The starting design is an antibody Fv that sits on a Streptomyces DUF3846 domain-containing protein mainly through its heavy chain. CDR-H2 lies across the target's strands, CDR-H1 reaches a neighbouring helix, and CDR-H3 and the light chain meet nearby strands and loops.

The target sequence is: MSFDIFVCRFENGEPAALDMSAAHEVLGPHVVARDPETNFLLVRTAEREEAGVYFNNPTGITFNRFGGDGIMDLLAVLLRRLDAVLVVPGGPTVIQRDEDQELLPAALRDEWPVVVARTGAEIDRAIRAS

The starting design is: VH: QVQLVQSGAEVKKPGASVKVSCKASGYTFTLYIIHWVRQAPGQGLEWVGWINPDLDITFYAQKFRGRVTMTRDTSISTAYMELSRLRSDDTAVYYCARSPWNIRSGSYLFDPWGRGTLVTVSS VL: QAVLTQPPSVSGAPGQRVTISCTGSSSNIGGGYDVHWYQQLPGTAPKLLIYEDNKRPSGVPDRFSGSKSGTSASLAITGLQAEDEADYYCQSRDKSTNDQVFGGGTQLTVL

The predicted pose of the binder on its target:
Amino acid sequence: MSFDIFVCRFENGEPAALDMSAAHEVLGPHVVARDPETNFLLVRTAEREEAGVYFNNPTGITFNRFGGDGIMDLLAVLLRRLDAVLVVPGGPTVIQRDEDQELLPAALRDEWPVVVARTGAEIDRAIRAS
Amino acid sequence: QVQLVQSGAEVKKPGASVKVSCKASGYTFTLYIIHWVRQAPGQGLEWVGWINPDLDITFYAQKFRGRVTMTRDTSISTAYMELSRLRSDDTAVYYCARSPWNIRSGSYLFDPWGRGTLVTVSS
Amino acid sequence: QAVLTQPPSVSGAPGQRVTISCTGSSSNIGGGYDVHWYQQLPGTAPKLLIYEDNKRPSGVPDRFSGSKSGTSASLAITGLQAEDEADYYCQSRDKSTNDQVFGGGTQLTVL
Repeated sequence: MSFDIFVCRFENGEPAALDMSAAHEVLGPHVVARDPETNFLLVRTAEREEAGVYFNNPTGITFNRFGGDGIMDLLAVLLRRLDAVLVVPGGPTVIQRDEDQELLPAALRDEWPVVVARTGAEIDRAIRAS
Repeated sequence: QVQLVQSGAEVKKPGASVKVSCKASGYTFTLYIIHWVRQAPGQGLEWVGWINPDLDITFYAQKFRGRVTMTRDTSISTAYMELSRLRSDDTAVYYCARSPWNIRSGSYLFDPWGRGTLVTVSS
Repeated sequence: QAVLTQPPSVSGAPGQRVTISCTGSSSNIGGGYDVHWYQQLPGTAPKLLIYEDNKRPSGVPDRFSGSKSGTSASLAITGLQAEDEADYYCQSRDKSTNDQVFGGGTQLTVL
């Protein structure tokens, strides 16, 4: 897909730090290129599906130029490991549990669709349906 | 009326840093992205990066990564851009501009623009 | 550093039609990314003129039109007026860097 999606965490409606050590543990086996100067990783699955991954400062990870079932499954693992949500520009915001909706900033909670999805297939469907 | 009011002109020496502000009014600040774009004298437009004020997430143009920091204060609807280790070719007018958050393609449009802030870097 | 190529200048007489090209690649315009156009009058900030290839914001006259084909975009201005004398920029997104990218700009002179 040619648009950006964002892995984020929130506490009491405010951005919260991600466990970046855990993020690198999940992504590390799939890294085929990196640029430490820009905090960039290129990840690739066995089926040669790819994504660009940018590490913002402690509160966000950006996925870009992504696609394929393997990348979506990897994303699902990452969200679960980080206890994070997926923010898609213009919606949906993908949460893992209904109660996580109350943690979102007001704009995400009130102005954009919020969808519960946990598997790569469910997340992919949520992104495509919007 | 939607407005972006920028801080005043700055004169800096090479090696210093500058922080430019952009105060938004007339819309809900956290529902839109703020972009920064610069224009050197007699030159074209050059995109610097964006901040999503609601998520506190940034994305910087490849050229500026490592030297630029974008922040915001949502309580006063203000975005900031800080550029460090200034050199003479950073002399430019720095614009902030608003973009709708909900552009799926990620080819963001810029509307409106601030009036710009001239930053002059000279010894 | 212009990823998108525009002619440096174009000119036309009052009442004439001019076009301004914006040439990209499969990495940007050819990848399906929207093209936007901005008008910059002397000494002022840019103003959105055309968005999403061919749409006009409220207040922009219909003598301004945009189109996109393949890896290129075009801005057309009909019925040229003296007030159209300005710099014009195209803008899109480049998938290889994920940057927003501008054309180099075109100076329009009305003779």

All structures and binding effects here come from computation, not measurement. Binder residues carry H: or L: for the heavy or light chain, target residues have no prefix, and numbering is sequential along each chain.

The centre of the interface is hydrophobic. H:L55 rests against F10, V87 and L108, H:I57 against F6, C8 and G60, H:W50 against F6, and H:W101 against V87, P89 and W112. Around them, H:L31 meets A107 and E111, H:F59 and the framework residue H:R65 share Y54, and H:R104 lies on F3. The light chain adds a salt bridge from L:R93 to D4, a hydrogen bond from L:N98 to N64, and a contact between L:Y33 and S2.

The first design, H:D54W+H:L55Y, has far weaker predicted binding than the start. H:D54 originally only grazes P15, P105, A107 and L108, while H:L55 is well seated, and with both made aromatic the Fv cannot be placed reliably. Crowding is plausible, but neither substitution can be singled out.

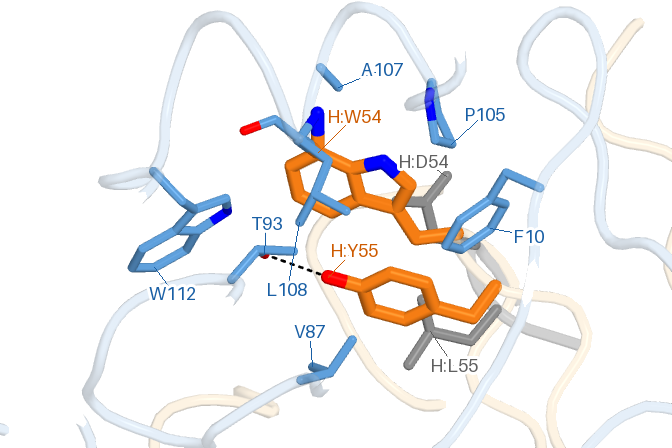
H:D54W+H:L55Y near F10, V87, P105 and L108, with old side chains in gray, new ones in orange and target residues in blue. Throughout, dashed lines are the polar contacts of just the one model drawn; the text follows the consensus of the predictions, so the two can differ.

With H:L55G, predicted binding is greatly reduced. Glycine removes the side chain that meets F10, V87 and L108, and no dependable pose remains. This patch probably needs filling, though the extra flexibility of glycine could also unsettle the loop.

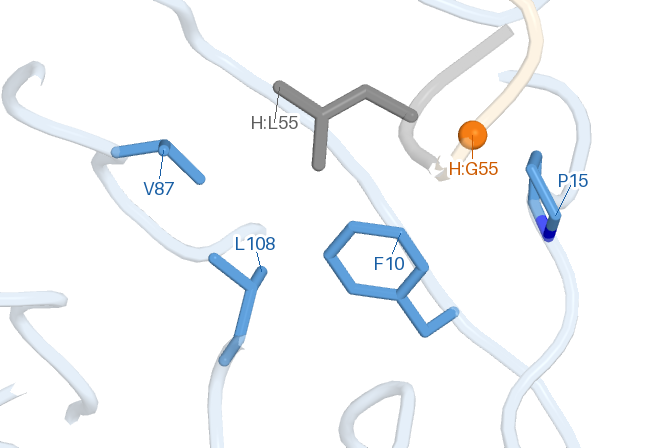
H:L55G, laid onto the earlier design's pose, beside F10, V87 and L108.

H:L31I+L:N98H weakens predicted binding. The isoleucine keeps A107 but loses E111, and the histidine touches N64 and R65 without the asparagine's hydrogen bond to N64. CDR-H2 contacts also rearrange, and H:R104 gains a hydrogen bond to the G91 backbone. Either loss at the substituted sites could be responsible.

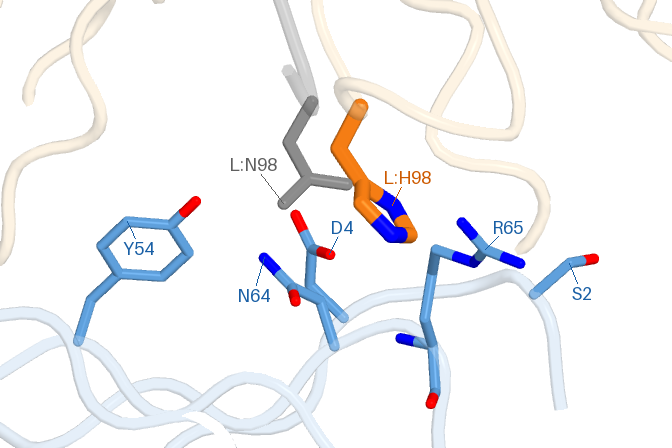
L:N98H with Y54, N64 and R65.

H:L55M leaves predicted binding essentially unchanged, so the start remains the best design so far. Methionine keeps V87 and trades F10 and L108 for F6 and C8. Set beside the glycine result, this suggests that a medium-sized hydrophobic side chain matters more than its exact shape.

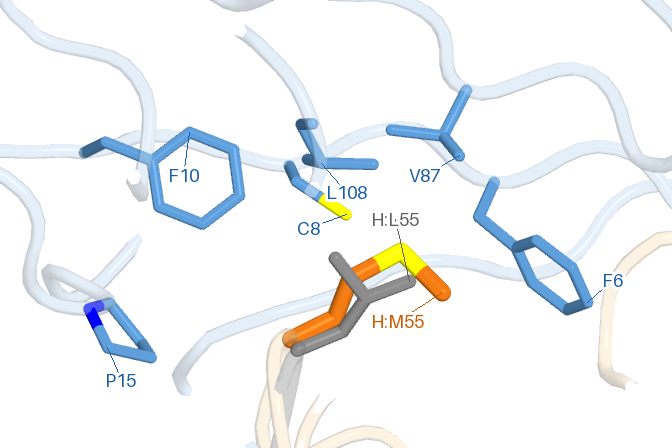
H:L55M among F6, C8, F10, V87 and L108.

For H:R104I, predicted binding is much weaker. Arginine lies against F3, whereas isoleucine hardly reaches it. A short, branched side chain seems a poor replacement for arginine's long stem and polar tip.

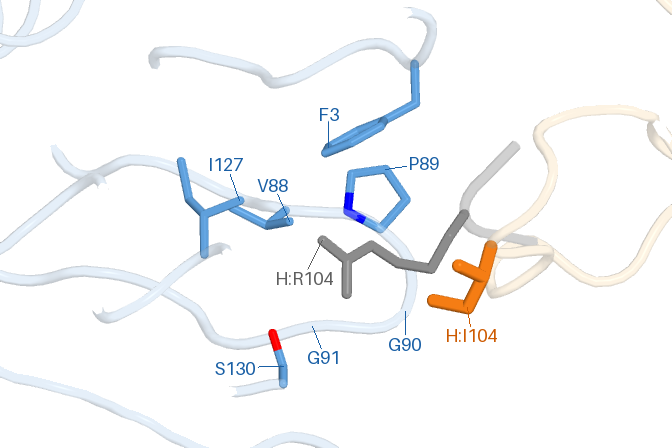
H:R104I with F3, P89, G91 and I127.

H:R104Y sharply reduces predicted binding. A ring might in principle pair with F3, but the complex has no reliable pose, so there are no new contacts to interpret.

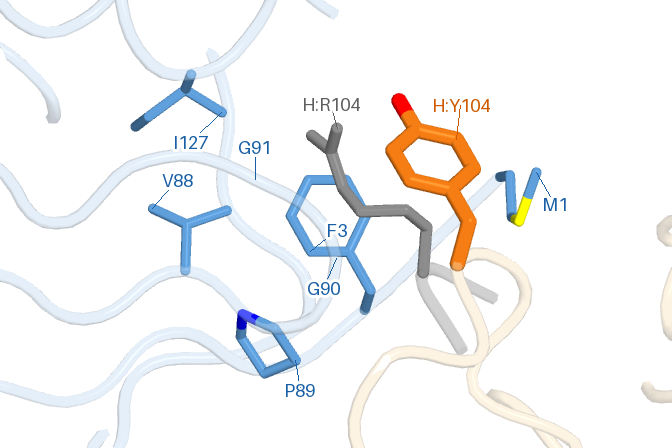
H:R104Y beside F3, P89, G91 and I127.

The pair H:F59R+H:I103L gives far weaker predicted binding, and its placement is uncertain. Beforehand, H:F59 leans on Y54 and H:I103 has no persistent target contact. Losing the aromatic contact is the more obvious suspect, but an effect on the shape of CDR-H3 cannot be excluded.

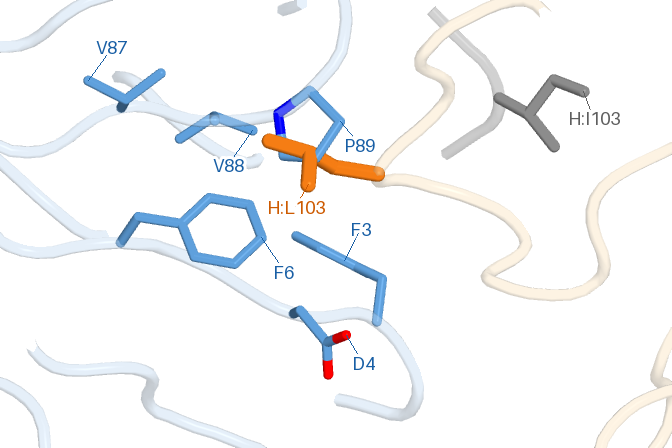
H:I103L, laid onto the earlier design's pose, near F3, D4, F6 and P89.

With H:R104F, predicted binding is much reduced, and no convincing pose replaces the one with arginine on F3. Since phenylalanine fares like tyrosine, the hydroxyl is unlikely to be the problem. Hydrophobic bulk apparently cannot do arginine's job.

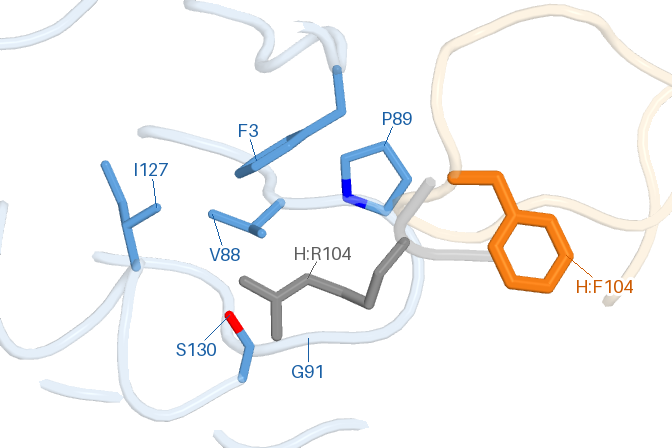
H:R104F with F3, P89, I127 and S130.

H:D56Y improves predicted binding and is carried forward as the best design so far. Tyrosine keeps the contact with P15 and the backbone hydrogen bond to T59, and adds a backbone hydrogen bond to N57. Nearby, H:L55 moves from L108 to C8 and H:I57 from C8 to N56, while H:R104 gains a hydrogen bond to the P89 backbone. An aromatic ring generally suits a proline surface better than a carboxylate does, which may help CDR-H2 settle along the strand.

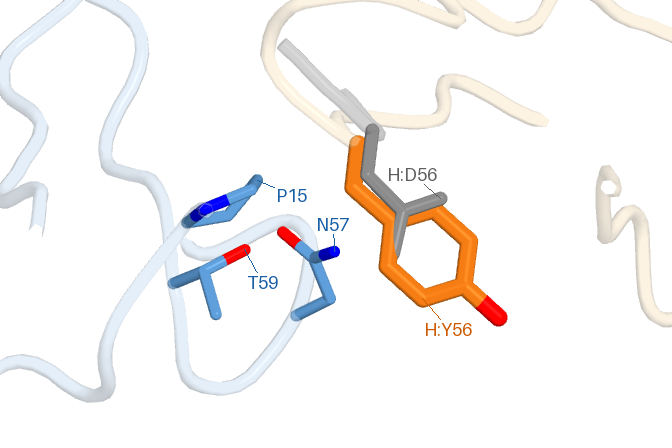
H:D56Y with P15, N57 and T59.

On this background, H:F59L reduces predicted binding. Leucine loses Y54 and only brushes D4, and the Fv shifts. H:R65 gains a hydrogen bond to Y54, but H:L31 leaves A107 and E111, and H:D54 leaves P105. The ring against Y54 may therefore help orient the whole binder, which would also fit the earlier design containing H:F59R.

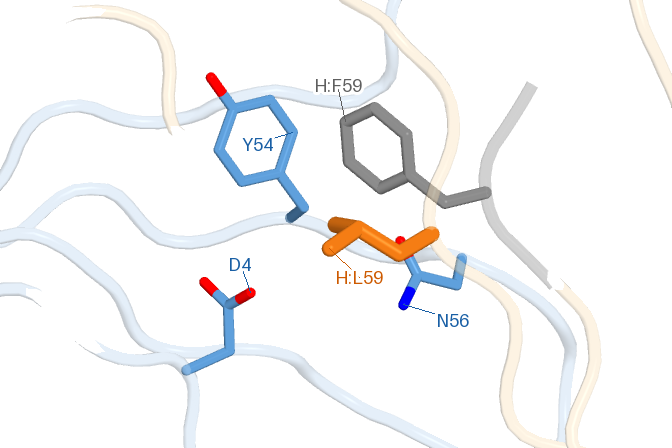
H:F59L with D4, Y54 and N56.

H:L31D+H:Y108L makes predicted binding far weaker. In place of leucine's contacts with A107 and E111, aspartate puts a negative charge near that same glutamate. H:L108 meanwhile loses the tyrosine's faint contact with D4 and F6. Repulsion is a likely contributor, although the two substitutions are not separated.

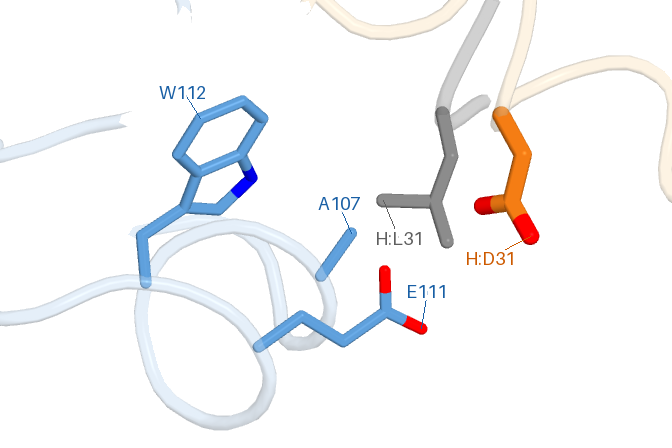
H:L31D beside A107, E111 and W112.

For H:R104K, predicted binding is weaker. In the best design so far, arginine lies on F3 and hydrogen bonds to the backbones of P89, G91 and I127. Lysine instead touches S130 and bonds to its backbone, while H:W101 loses V87 and L:Y33 loses S2. Positive charge alone appears insufficient. The ability of a guanidinium group to bridge several backbone carbonyls would explain why arginine outranks every replacement tried.

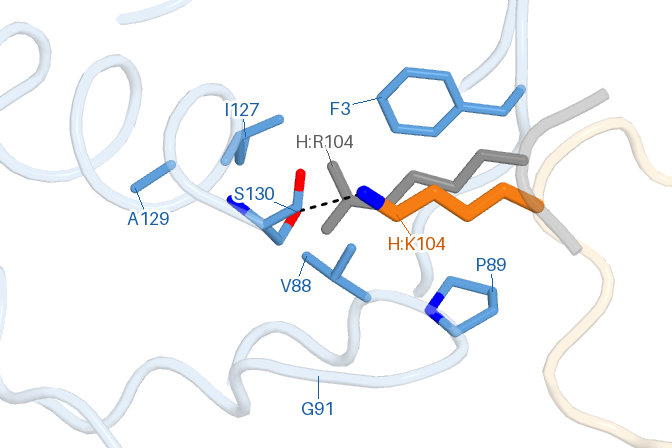
H:R104K with F3, P89, G91, I127 and S130.

With H:N102D, predicted binding is about the same, and the substitution is not kept. Both side chains rest against W112, so this contact seems to tolerate a charge when the shape is preserved.

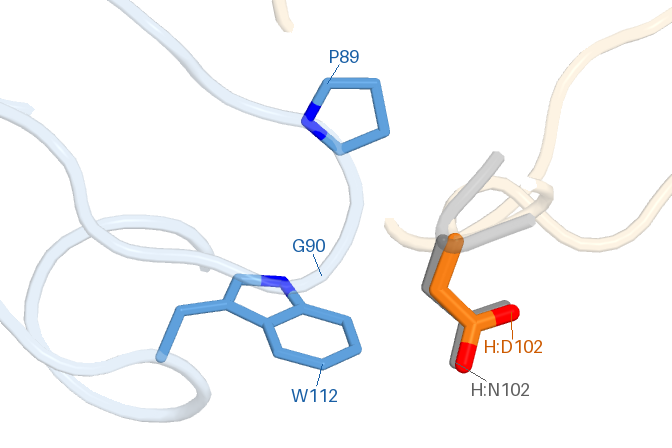
H:N102D near P89, G90 and W112.

H:W101F+L:G31D gives stronger predicted binding, and both substitutions join H:D56Y in the best design so far. Phenylalanine retains V87, P89 and W112, exchanges L108 for F6, and makes a backbone-to-backbone hydrogen bond with G90. Elsewhere, H:L55 gains a backbone hydrogen bond to T59 and L:Y33 slips off S2. Neither L:G31 nor L:D31 contacts the target consistently. The smaller ring may let CDR-H3 sit closer, but the gain can only be assigned to the pair.

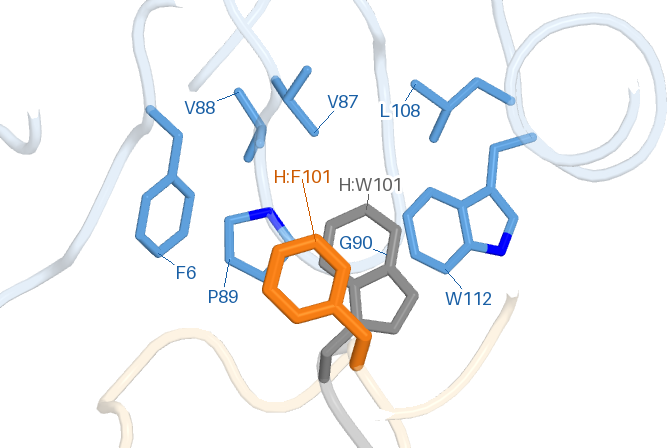
H:W101F among F6, V87, P89, G90 and W112.

H:D54R greatly reduces predicted binding. Arginine touches P105 just as aspartate does, but H:L31 loses A107, and H:L55 loses C8 and its bond to T59. Farther away, H:Y108 gains a hydrogen bond to D4, and the target's R65 forms a salt bridge with L:D31 while coming close to the like-charged L:K95. The long, charged side chain may disturb its neighbours, though these mixed changes do not fully explain so large a drop.

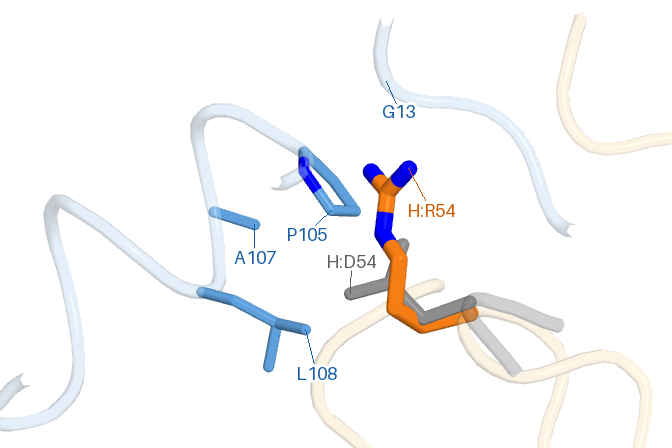
H:D54R with P105, A107 and L108.

With H:Y108F+L:Y33F, predicted binding is weaker. Neither H:Y108 nor H:F108 holds a stable target contact in this comparison. L:Y33 only skims S2, whereas L:F33 lies against R65, which also gains a salt bridge with L:D31. Both substitutions remove a hydroxyl, but the contacts do not account for the result.

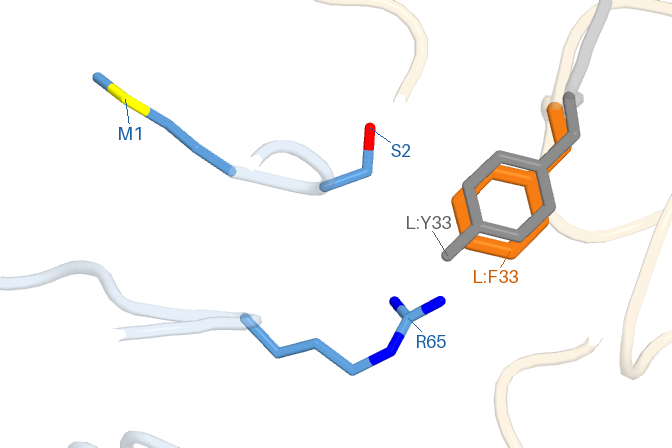
L:Y33F with M1, S2 and R65.

H:D54L improves predicted binding and is kept. Where aspartate meets only P105, leucine covers P105, A107 and L108. H:Y108 also gains a hydrogen bond to D4, and L:K95 loses a backbone hydrogen bond to R65. A compact aliphatic side chain seems to match this nonpolar patch better than either charge does, while the tryptophan of the first design may have been too bulky.

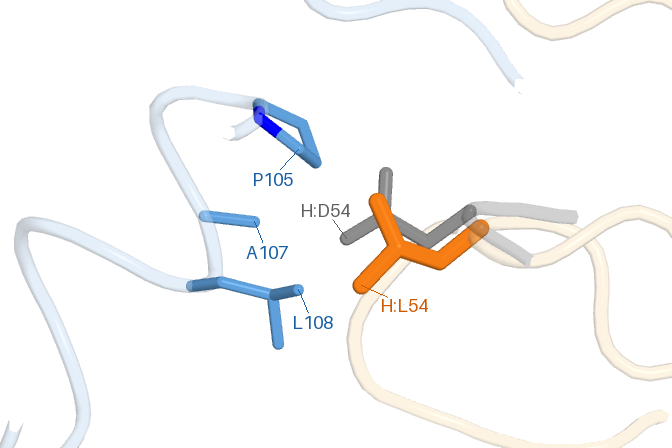
H:D54L with P105, A107 and L108.

The best design overall is H:D54L+H:D56Y+H:W101F+L:G31D, with a confidently modelled interface and far stronger predicted binding than the start.

Its sequence is: VH: QVQLVQSGAEVKKPGASVKVSCKASGYTFTLYIIHWVRQAPGQGLEWVGWINPLLYITFYAQKFRGRVTMTRDTSISTAYMELSRLRSDDTAVYYCARSPFNIRSGSYLFDPWGRGTLVTVSS VL: QAVLTQPPSVSGAPGQRVTISCTGSSSNIGDGYDVHWYQQLPGTAPKLLIYEDNKRPSGVPDRFSGSKSGTSASLAITGLQAEDEADYYCQSRDKSTNDQVFGGGTQLTVL

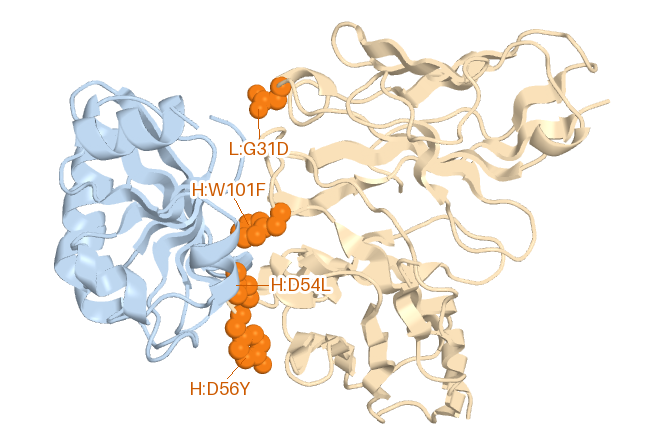
The whole final complex, with the target in pale blue, the binder in pale orange and side chains that differ from the start as orange spheres.

Against this target, the predictions favor a largely hydrophobic CDR-H2 held to N56, N57 and T59 by backbone hydrogen bonds. That means leucine at H:54 for the patch formed by P105, A107 and L108, leucine or methionine at H:55 near V87, tyrosine at H:56 against P15, and phenylalanine at H:59 against Y54. In CDR-H3 they favor arginine at H:104, to reach both F3 and the target backbone, and an aromatic ring at H:101, where phenylalanine ranks higher when accompanied by L:D31. H:W50 and H:I57 on F6, and the salt bridge from L:R93 to D4, are present in the starting and final designs but are never varied.

The predictions disfavor removing the side chain at H:55, placing a charge at H:54, especially arginine, losing the ring at H:59, and replacing H:R104, even with lysine. On the less certain evidence of paired substitutions, they also favor keeping H:L31, L:N98 and the tyrosines H:Y108 and L:Y33, and avoiding an acid next to E111 or large rings at both H:54 and H:55.